Designing a minibinder against Regulator of sigma D

This site on Regulator of sigma D, from Pectobacterium carotovorum subsp. carotovorum, is a helical surface where oily side chains lie among acids, amides and histidines. A binder has to cover the nonpolar parts while leaving the polar groups either in water or with a partner.

Target sequence: MLNQLQSLTEYVGGNNALIDQWLQARKQLLVAYYHLVGIKPNKEALSLLDEEALDNFCQNLVDYLSTGHFHLYEKMLHEAATHSEQLLALSTQLDFALQSNTQQIMTFYDNHLATAIDHDNCLEFQQALSSVGETLEERFTLEDNMIRLVYDN

Starting binder, 70 residues: SRMLEMIHNMMRRNFKDYLATQRAIGEAIGASGDGRRRAELEDLSAEVHEISEATFDGLRDARAAVERAQ

The predicted pose of the binder on its target:
């Protein structure tokens, strides 16, 4: 995930202030994610730190998904429409895939992340976090493809 | 911090309601055989987007103000 982020920054960075701000939000989300998954289960000593790390990740996740759908993707679709109907059609296909990806993430959130950490089900929680991480990787690929499609041309 | 938790829950609820509403509108568009009705549903989708976006922006600003006060 970090290598992919760094590569996109080199490719597009400095050309669009919205994209630069977006990449900073992605960095913050990734930092929160890696901090959370780096916490080893220790049933008594880390429970408060685990909850704070989870809350921080969940806040960054909702912010990232909301900013994407409310601001970034709409702006990219509008920009694509100014270039051609073909570019708009391709960008719209990516937007549909992003919506499906969002549904997957929010399902994991509601089922596993919306409540306090259950120390009796640490394995299930860790598997859910791994699934969210994989779904985020797919999301970043979709977003990067859409950004390159709209702004590299 | 109770206020920050309330704001987060409001932001999460706004986003979830937005997603569910847009899915329902999209299904209605897909079921429509009438171009006039499809255009009306697309206008509704745009209004829902504007409302949910404004709500998100307002809640984000409120959170920032609470954070500065703490």
């Amino acid at each position: 995930m970090l290598n992919q982020l760094q590569s996109l920054t080199e490719y597009v960075g400095g050309n669009n202030a919205l994209i630069d701000q977006w990449l900073q939000a992605r960095k913050q989300l990734l930092v929160a994610y890696y901090h959370l998954v780096g916490i080893k289960p220790n049933k008594e000593a880390l429970s408060l730190l685990d909850e704070e790390a989870l809350d921080n990740f969940c806040q960054n996740l909702v912010d990232y998904l909301s900013t994407g759908h409310f601001h970034l993707y709409e702006k990219m679709l509008h920009e694509a429409a100014t270039h051609s109907e073909q570019l708009l059609a391709l960008s719209t296909q990516l937007d549909f895939a992003l919506q499906s990806n969002t549904q997957q993430i929010m399902t994991f959130y509601d089922n596993h992340l919306a409540t306090a950490i259950d120390h009796d089900n640490c394995l299930e929680f860790q598997q859910a976090l791994s699934s969210v991480g994989e779904t985020l990787e797919e999301r970043f690929t979709l977003e990067d493809n859409m950004i390159r499609l709209v702004y590299d041309n | 911090s109770r206020m920050l938790e309330m704001i987060h829950n409001m932001m999460r609820r706004n986003f979830k309601d937005y997603l569910a509403t847009q899915r329902a509108i999209g299904e209605a568009i897909g079921a429509s055989g009438d171009g006039r009705r499809r255009a009306e549903l697309e206008d509704l989708s745009a209004e829902v987007h504007e409302i949910s976006e404004a709500t998100f922006d307002g809640l984000r600003d409120a959170r920032a103000a609470v954070e500065r006060a703490q």

All structures and outcomes here come from computation, and none was measured in an experiment. Each variant is made from the parent, the best design so far, and compared with it. Edits are always in the binder, and target residues are marked as such.

In helix 1, F15 nestles among target L65, S66, H69, F70, T102 and M106, K16 meets target M106 and D110, and Y18 touches target F70. In helix 2, D57 hydrogen-bonds to target H71. Do F to H at position 15, K to N at 16, Y to F at 18 and D to T at 57 strengthen or weaken the complex?

Result: They are predicted to weaken it greatly, and the binder cannot be placed reliably. Losing nonpolar contact and a salt bridge may both contribute.

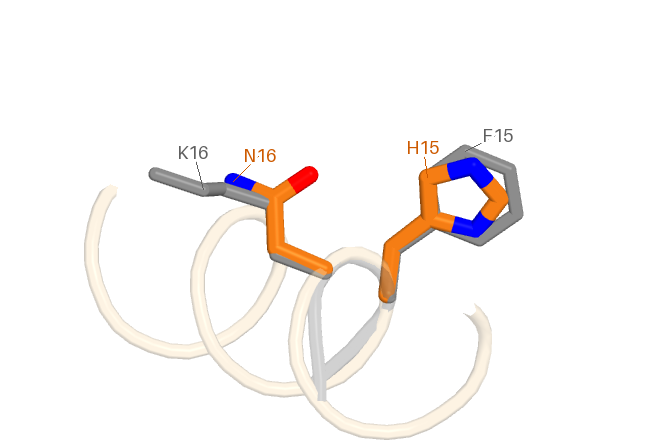
F to H at 15 and K to N at 16, with the old binder overlaid on the new pose (old side chains gray, new orange, target residues blue when near enough to draw). Dashes in these pictures mark polar contacts in a single prediction; the description keeps to bonds found in a majority of the models.

L19 in helix 1 touches target T102. In helix 2, F56 lies against target S66, T67, F70 and H71, D57 bonds to that H71, and R60 grazes target T67 and H71. Would L to G at position 19, F to L at 56, D to N at 57 and R to H at 60 be an upgrade?

Result: No, a large predicted downgrade, with no dependable pose. Glycine may loosen the helix and leucine may cover too little, but neither edit is isolated.

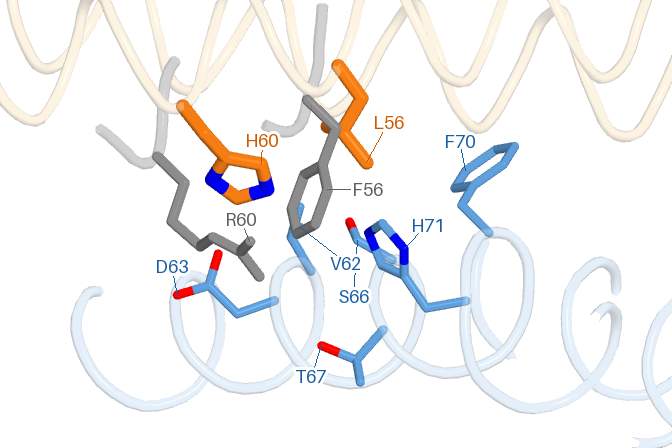
F to L at 56 and R to H at 60, with target S66, T67, F70 and H71.

In helix 1, M11 brushes target V62 and D63, and N14 brushes target F70. R63 in helix 2 forms a salt bridge with target D63. With M to K at position 11, N to W at 14 and R to H at 63, does binding go down?

Result: Yes, predicted binding drops sharply. K11 takes over the bridge, W14 finds no lasting partner, and H63 only skims target Q59. The relocated charge apparently cannot offset the combined changes.

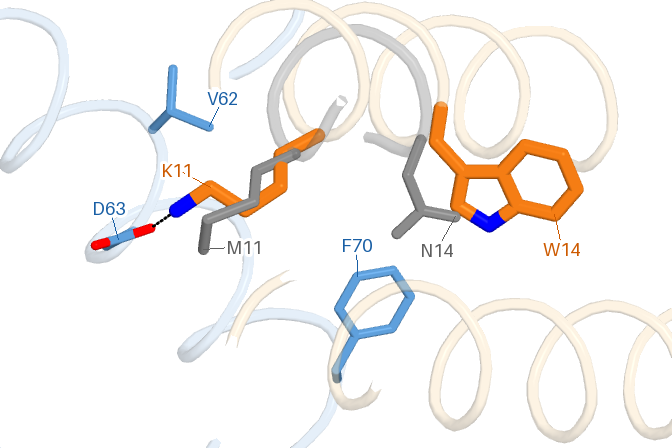
M to K at 11 and N to W at 14, with target V62, D63 and F70.

S52 in helix 2 sits against target F70. Does S to V at position 52 strengthen or weaken the complex?

Result: It greatly weakens the modelled complex. Valine still touches target F70, but binder F56 loses target T67 and binder D57 loses its bond to target H71. A branched side chain may crowd this spot.

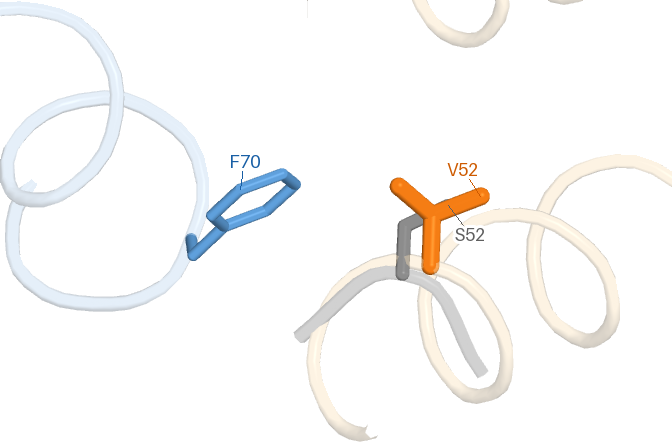
S to V at 52, with target F70.

Y18, E53 and F56 all touch target F70, and E53, in helix 2, also bonds to target H71 near the like-charged target E74. Would Y to N at position 18, E to V at 53 and F to W at 56 be an upgrade?

Result: No, a large computed downgrade. All three still reach target F70, but positions 53 and 56 lose target H71, and W56 shifts toward target V62 and D63. The bigger ring may fit poorly.

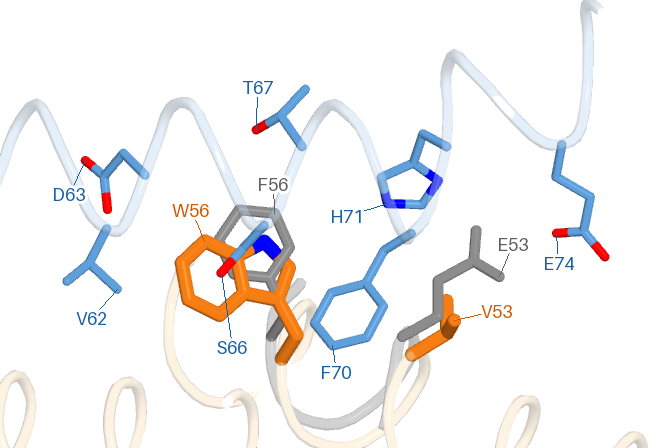
F to W at 56 and E to V at 53, with target V62, D63, F70 and H71.

H49 in helix 2 rests on target F70 and E74, hydrogen-bonding to the backbone of the first and to the second. With H to W at position 49, does binding go down?

Result: Yes, predicted binding drops. Tryptophan keeps the packing and the backbone bond but loses the bond to target E74. A compact polar ring may suit this spot better.

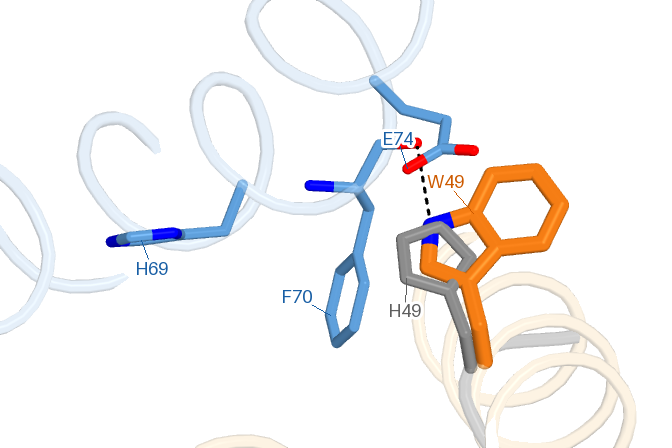
H to W at 49, with target H69, F70 and E74.

R12 in helix 1 lies on target Y109 and pairs with target D110. H49 bonds to target F70 and E74, while D57 bonds to target H71, which R60 grazes. Do R to K at position 12, H to Y at 49, D to H at 57 and R to S at 60 strengthen or weaken the complex?

Result: They weaken it in the model. K12 touches only target V62, Y49 bonds to target E74 and the H69 backbone, H57 bonds to the target F70 backbone, and S60 is unengaged. The lost salt bridge is one plausible cost.

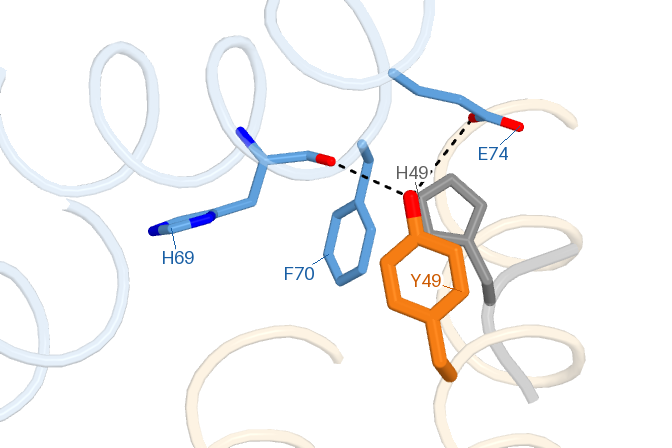
H to Y at 49, with target H69, F70 and E74.

F15 occupies the hollow lined by target L65, F70 and M106. Suppose the only edit is S in its place, F to S at position 15. Is that an upgrade?

Result: No, a large predicted downgrade, leaving no trustworthy pose. Small, polar serine probably cannot fill this oily hollow.

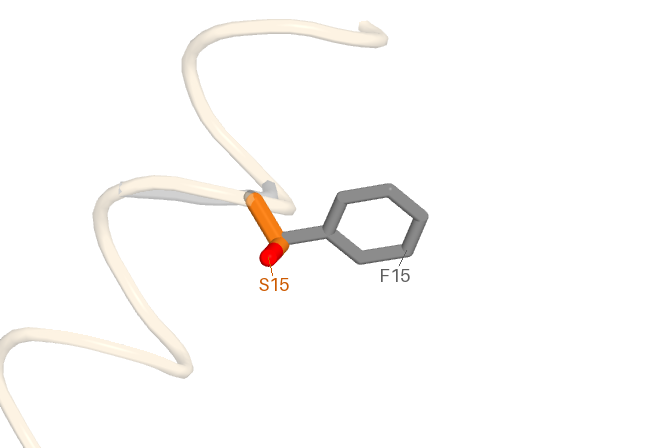
F to S at 15, with the old binder overlaid on the new pose.

R12 pairs with target D110, F15 and Y18 touch target F70, and D57 bonds to target H71. With R to I at position 12, F to K at 15, Y to W at 18 and D to H at 57, does binding go down?

Result: Yes, computed binding falls steeply, and the binder's placement is uncertain. A charge in the hollow is a likely contributor.

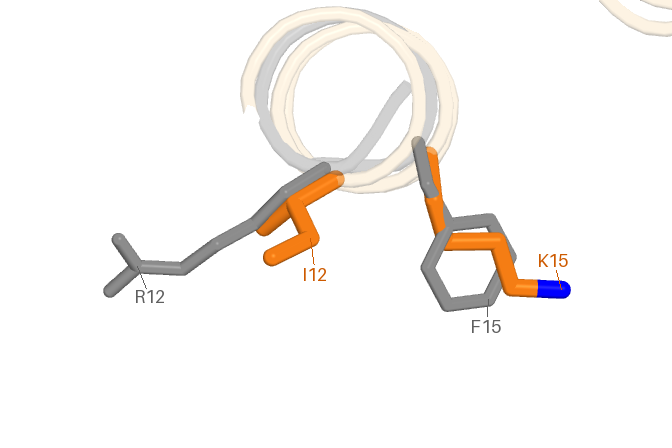
F to K at 15 and R to I at 12, with the old binder overlaid on the new pose.

M11 makes only glancing contact with target V62 and D63. Does M to I at position 11 strengthen or weaken the complex?

Result: It strengthens the predicted complex, and this variant becomes the parent. I11 touches the same pair just as lightly, while binder F56 trades target T67 for target D63. The contacts do not explain the gain.

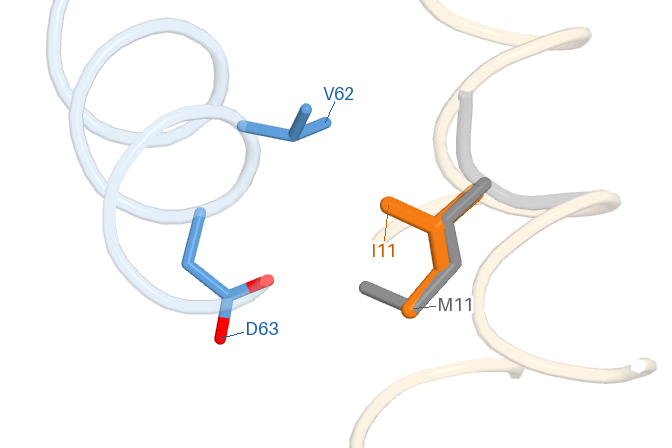
M to I at 11, with target V62 and D63.

H8 in helix 1 touches target C58 and V62 and bonds to target Y109. F15 fills the hollow, and H49 rests on target F70 and E74. Would H to I at position 8, F to Y at 15 and H to Y at 49 be an upgrade?

Result: No, a large modelled downgrade, without a credible pose. Isoleucine cannot keep the hydrogen bond, and the hollow may resist a hydroxyl, but the effects cannot be separated.

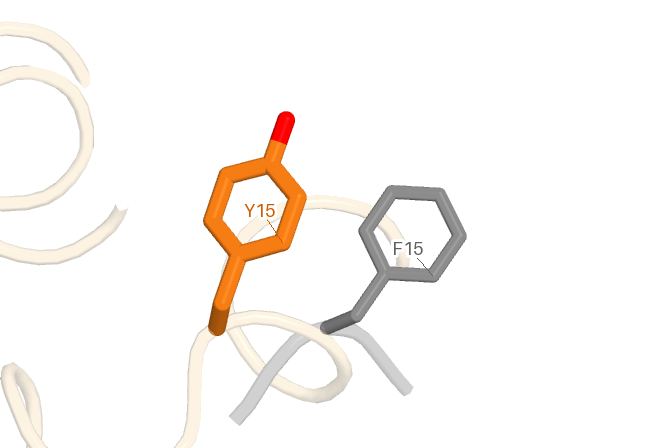
F to Y at 15, with the old binder overlaid on the new pose.

F56 now lies against target D63, S66 and F70. With F to Y at position 56, does binding go down?

Result: Yes, it is expected to drop, although tyrosine bonds to target D63 and touches target S66, T67, F70 and H71. Perhaps the new bond does not repay stripping water from its partners.

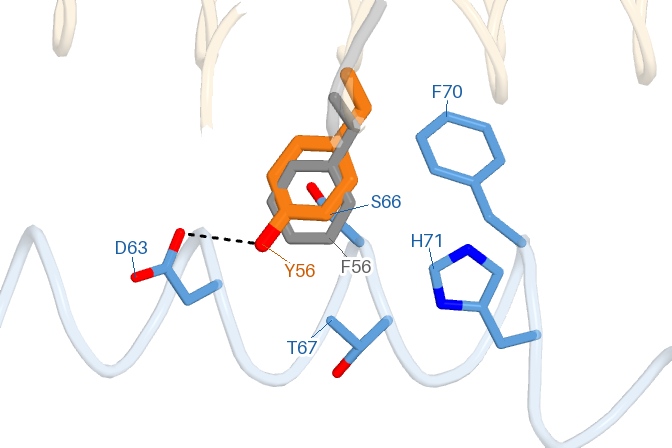
F to Y at 56, with target D63, S66, T67, F70 and H71.

H8 bonds to target Y109, D57 bonds to target H71, and E67 in helix 2 skims target Q59. Do H to W at position 8, D to H at 57 and E to Q at 67 strengthen or weaken the complex?

Result: They are predicted to weaken it greatly. W8 touches target C58, Q59 and V62 without the old bond, H57 bonds to the target F70 backbone, and Q67 sits free. Binder R12 loses target Y109 and D110, possibly displaced by the nearby tryptophan.

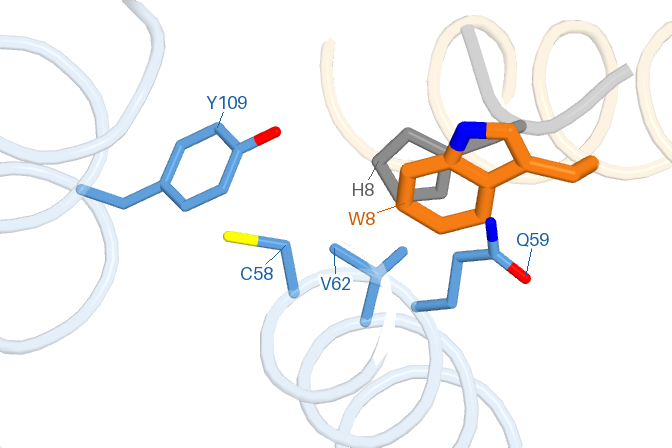
H to W at 8, with target C58, Q59, V62 and Y109.

R23 in helix 1 just reaches target Q103. Would R to T at position 23 be an upgrade?

Result: No, the prediction is more of a wash, and the parent stays. Threonine hydrogen-bonds to target Q103, but that bond may merely replace one with water.

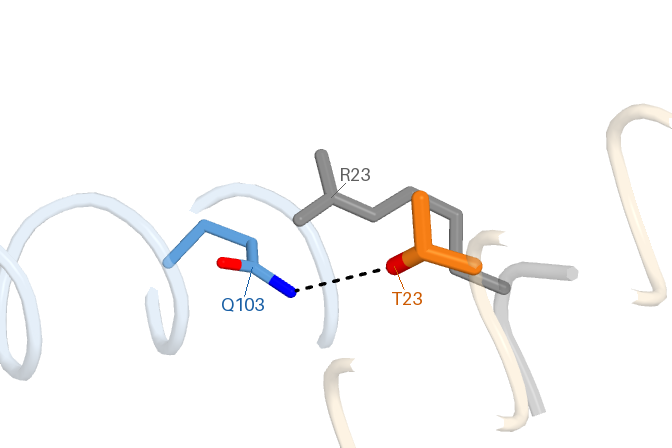
R to T at 23, with target Q103.

E5 in helix 1 has no lasting contact, E53 touches target F70 and bonds to target H71, and R60 grazes target T67 and H71. With E to Q at position 5, E to T at 53 and R to L at 60, does binding go down?

Result: No, predicted binding rises slightly, and all three edits carry forward. Q5 brushes target D55, T53 keeps only target F70, and L60 is unengaged. Removing two acids near an acidic surface may help.

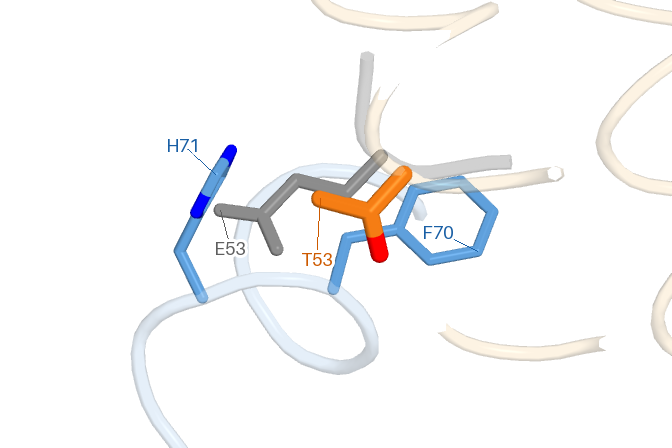
E to T at 53, with target F70 and H71.

F15 fills the hollow and R23 skims target Q103, while E27 in helix 1 and R38 in helix 2 have no regular target partner. Do F to L at position 15, R to K at 23, E to D at 27 and R to I at 38 strengthen or weaken the complex?

Result: They slightly strengthen the modelled complex, making this the parent. L15 touches target L65, F70, T102 and M106, and the other three remain peripheral. Leucine seems to preserve the oily contact, though no single edit can take the credit.

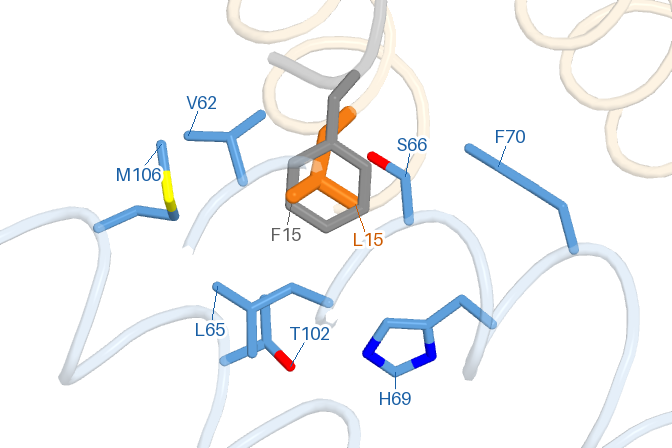
F to L at 15, with target L65, F70, T102 and M106.

Binder R63 pairs with target D63. Would R to S at position 63 be an upgrade?

Result: No, a predicted downgrade. Serine makes no lasting contact, and binder H8 loses its bond to target Y109. The missing salt bridge is the likeliest cause.

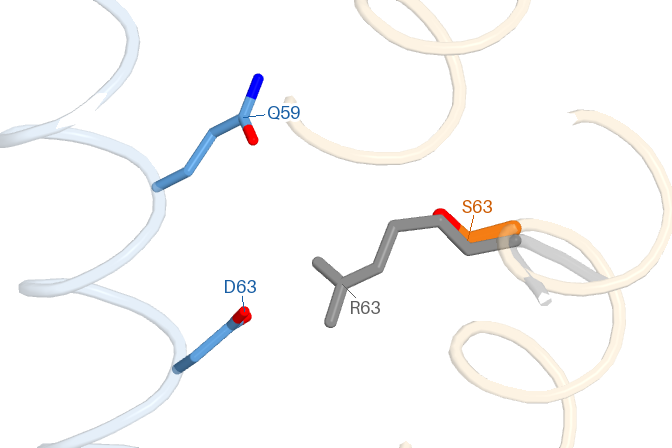
R to S at 63, with target Q59 and D63.

R37 in helix 2 has no consistent contact with the target. With R to E at position 37, does binding go down?

Result: No, computed binding holds about steady, and the parent is kept. E37 is equally detached, which probably explains why reversing the charge matters little.

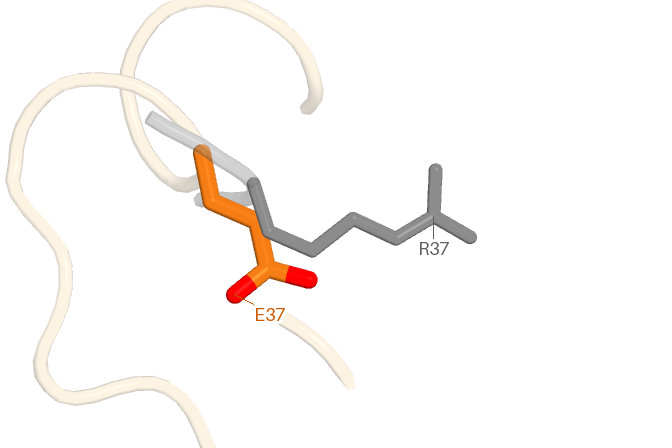
R to E at 37, with no target residue near enough to draw.

T53 rests on target F70. Does T to I at position 53 strengthen or weaken the complex?

Result: It does neither in the prediction, so threonine stays. Isoleucine touches the same ring, suggesting that either branched side chain serves.

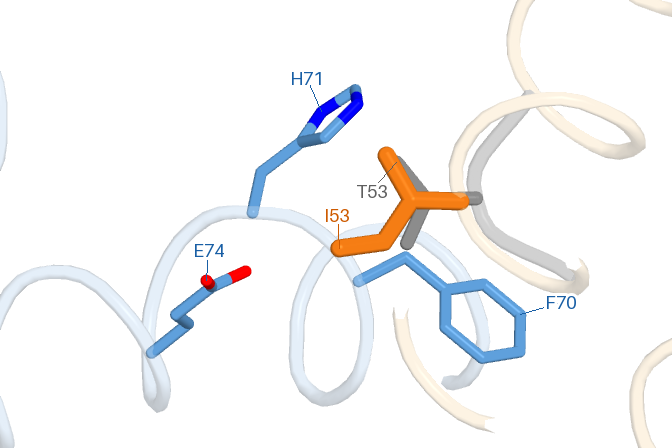
T to I at 53, with target F70, H71 and E74.

The best design overall carries Q5, I11, L15, K23, D27, I38, T53 and L60, and its predicted binding is far better than the start's, with a confidently modelled interface.

Final sequence: SRMLQMIHNMIRRNLKDYLATQKAIGDAIGASGDGRRIAELEDLSAEVHEISTATFDGLLDARAAVERAQ

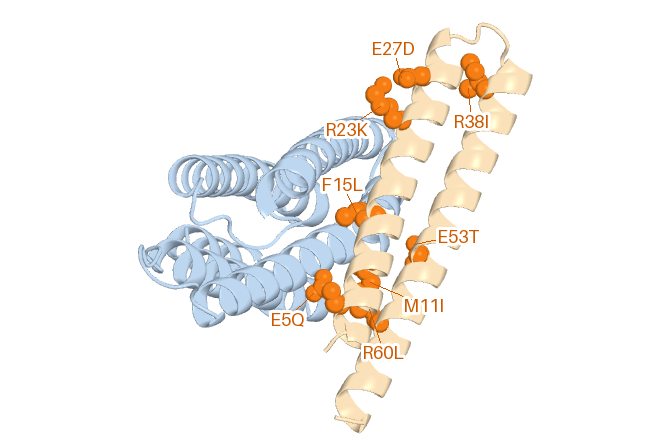
The final complex, with the target pale blue, the binder pale orange and side chains that differ from the start as orange spheres.

On binder helix 1, the predictions favor a sizeable nonpolar residue, leucine or phenylalanine, at position 15, facing target L65, F70, T102 and M106. Isoleucine is preferred to methionine at 11. The best design also keeps H8 bonded to target Y109 and the positive R12 and K16 paired with target D110, though none of these three is edited alone.

On helix 2, they favor surrounding target F70 with histidine at 49, a small serine at 52, threonine or isoleucine at 53 and phenylalanine at 56. Binder D57 bonds to target H71, and arginine at 63 pairs with target D63.

They disfavor polar residues at 15, valine at 52, tryptophan at 49, tyrosine at 56 and removing the charge at 63. An added hydrogen bond or salt bridge does not by itself promise better predicted binding.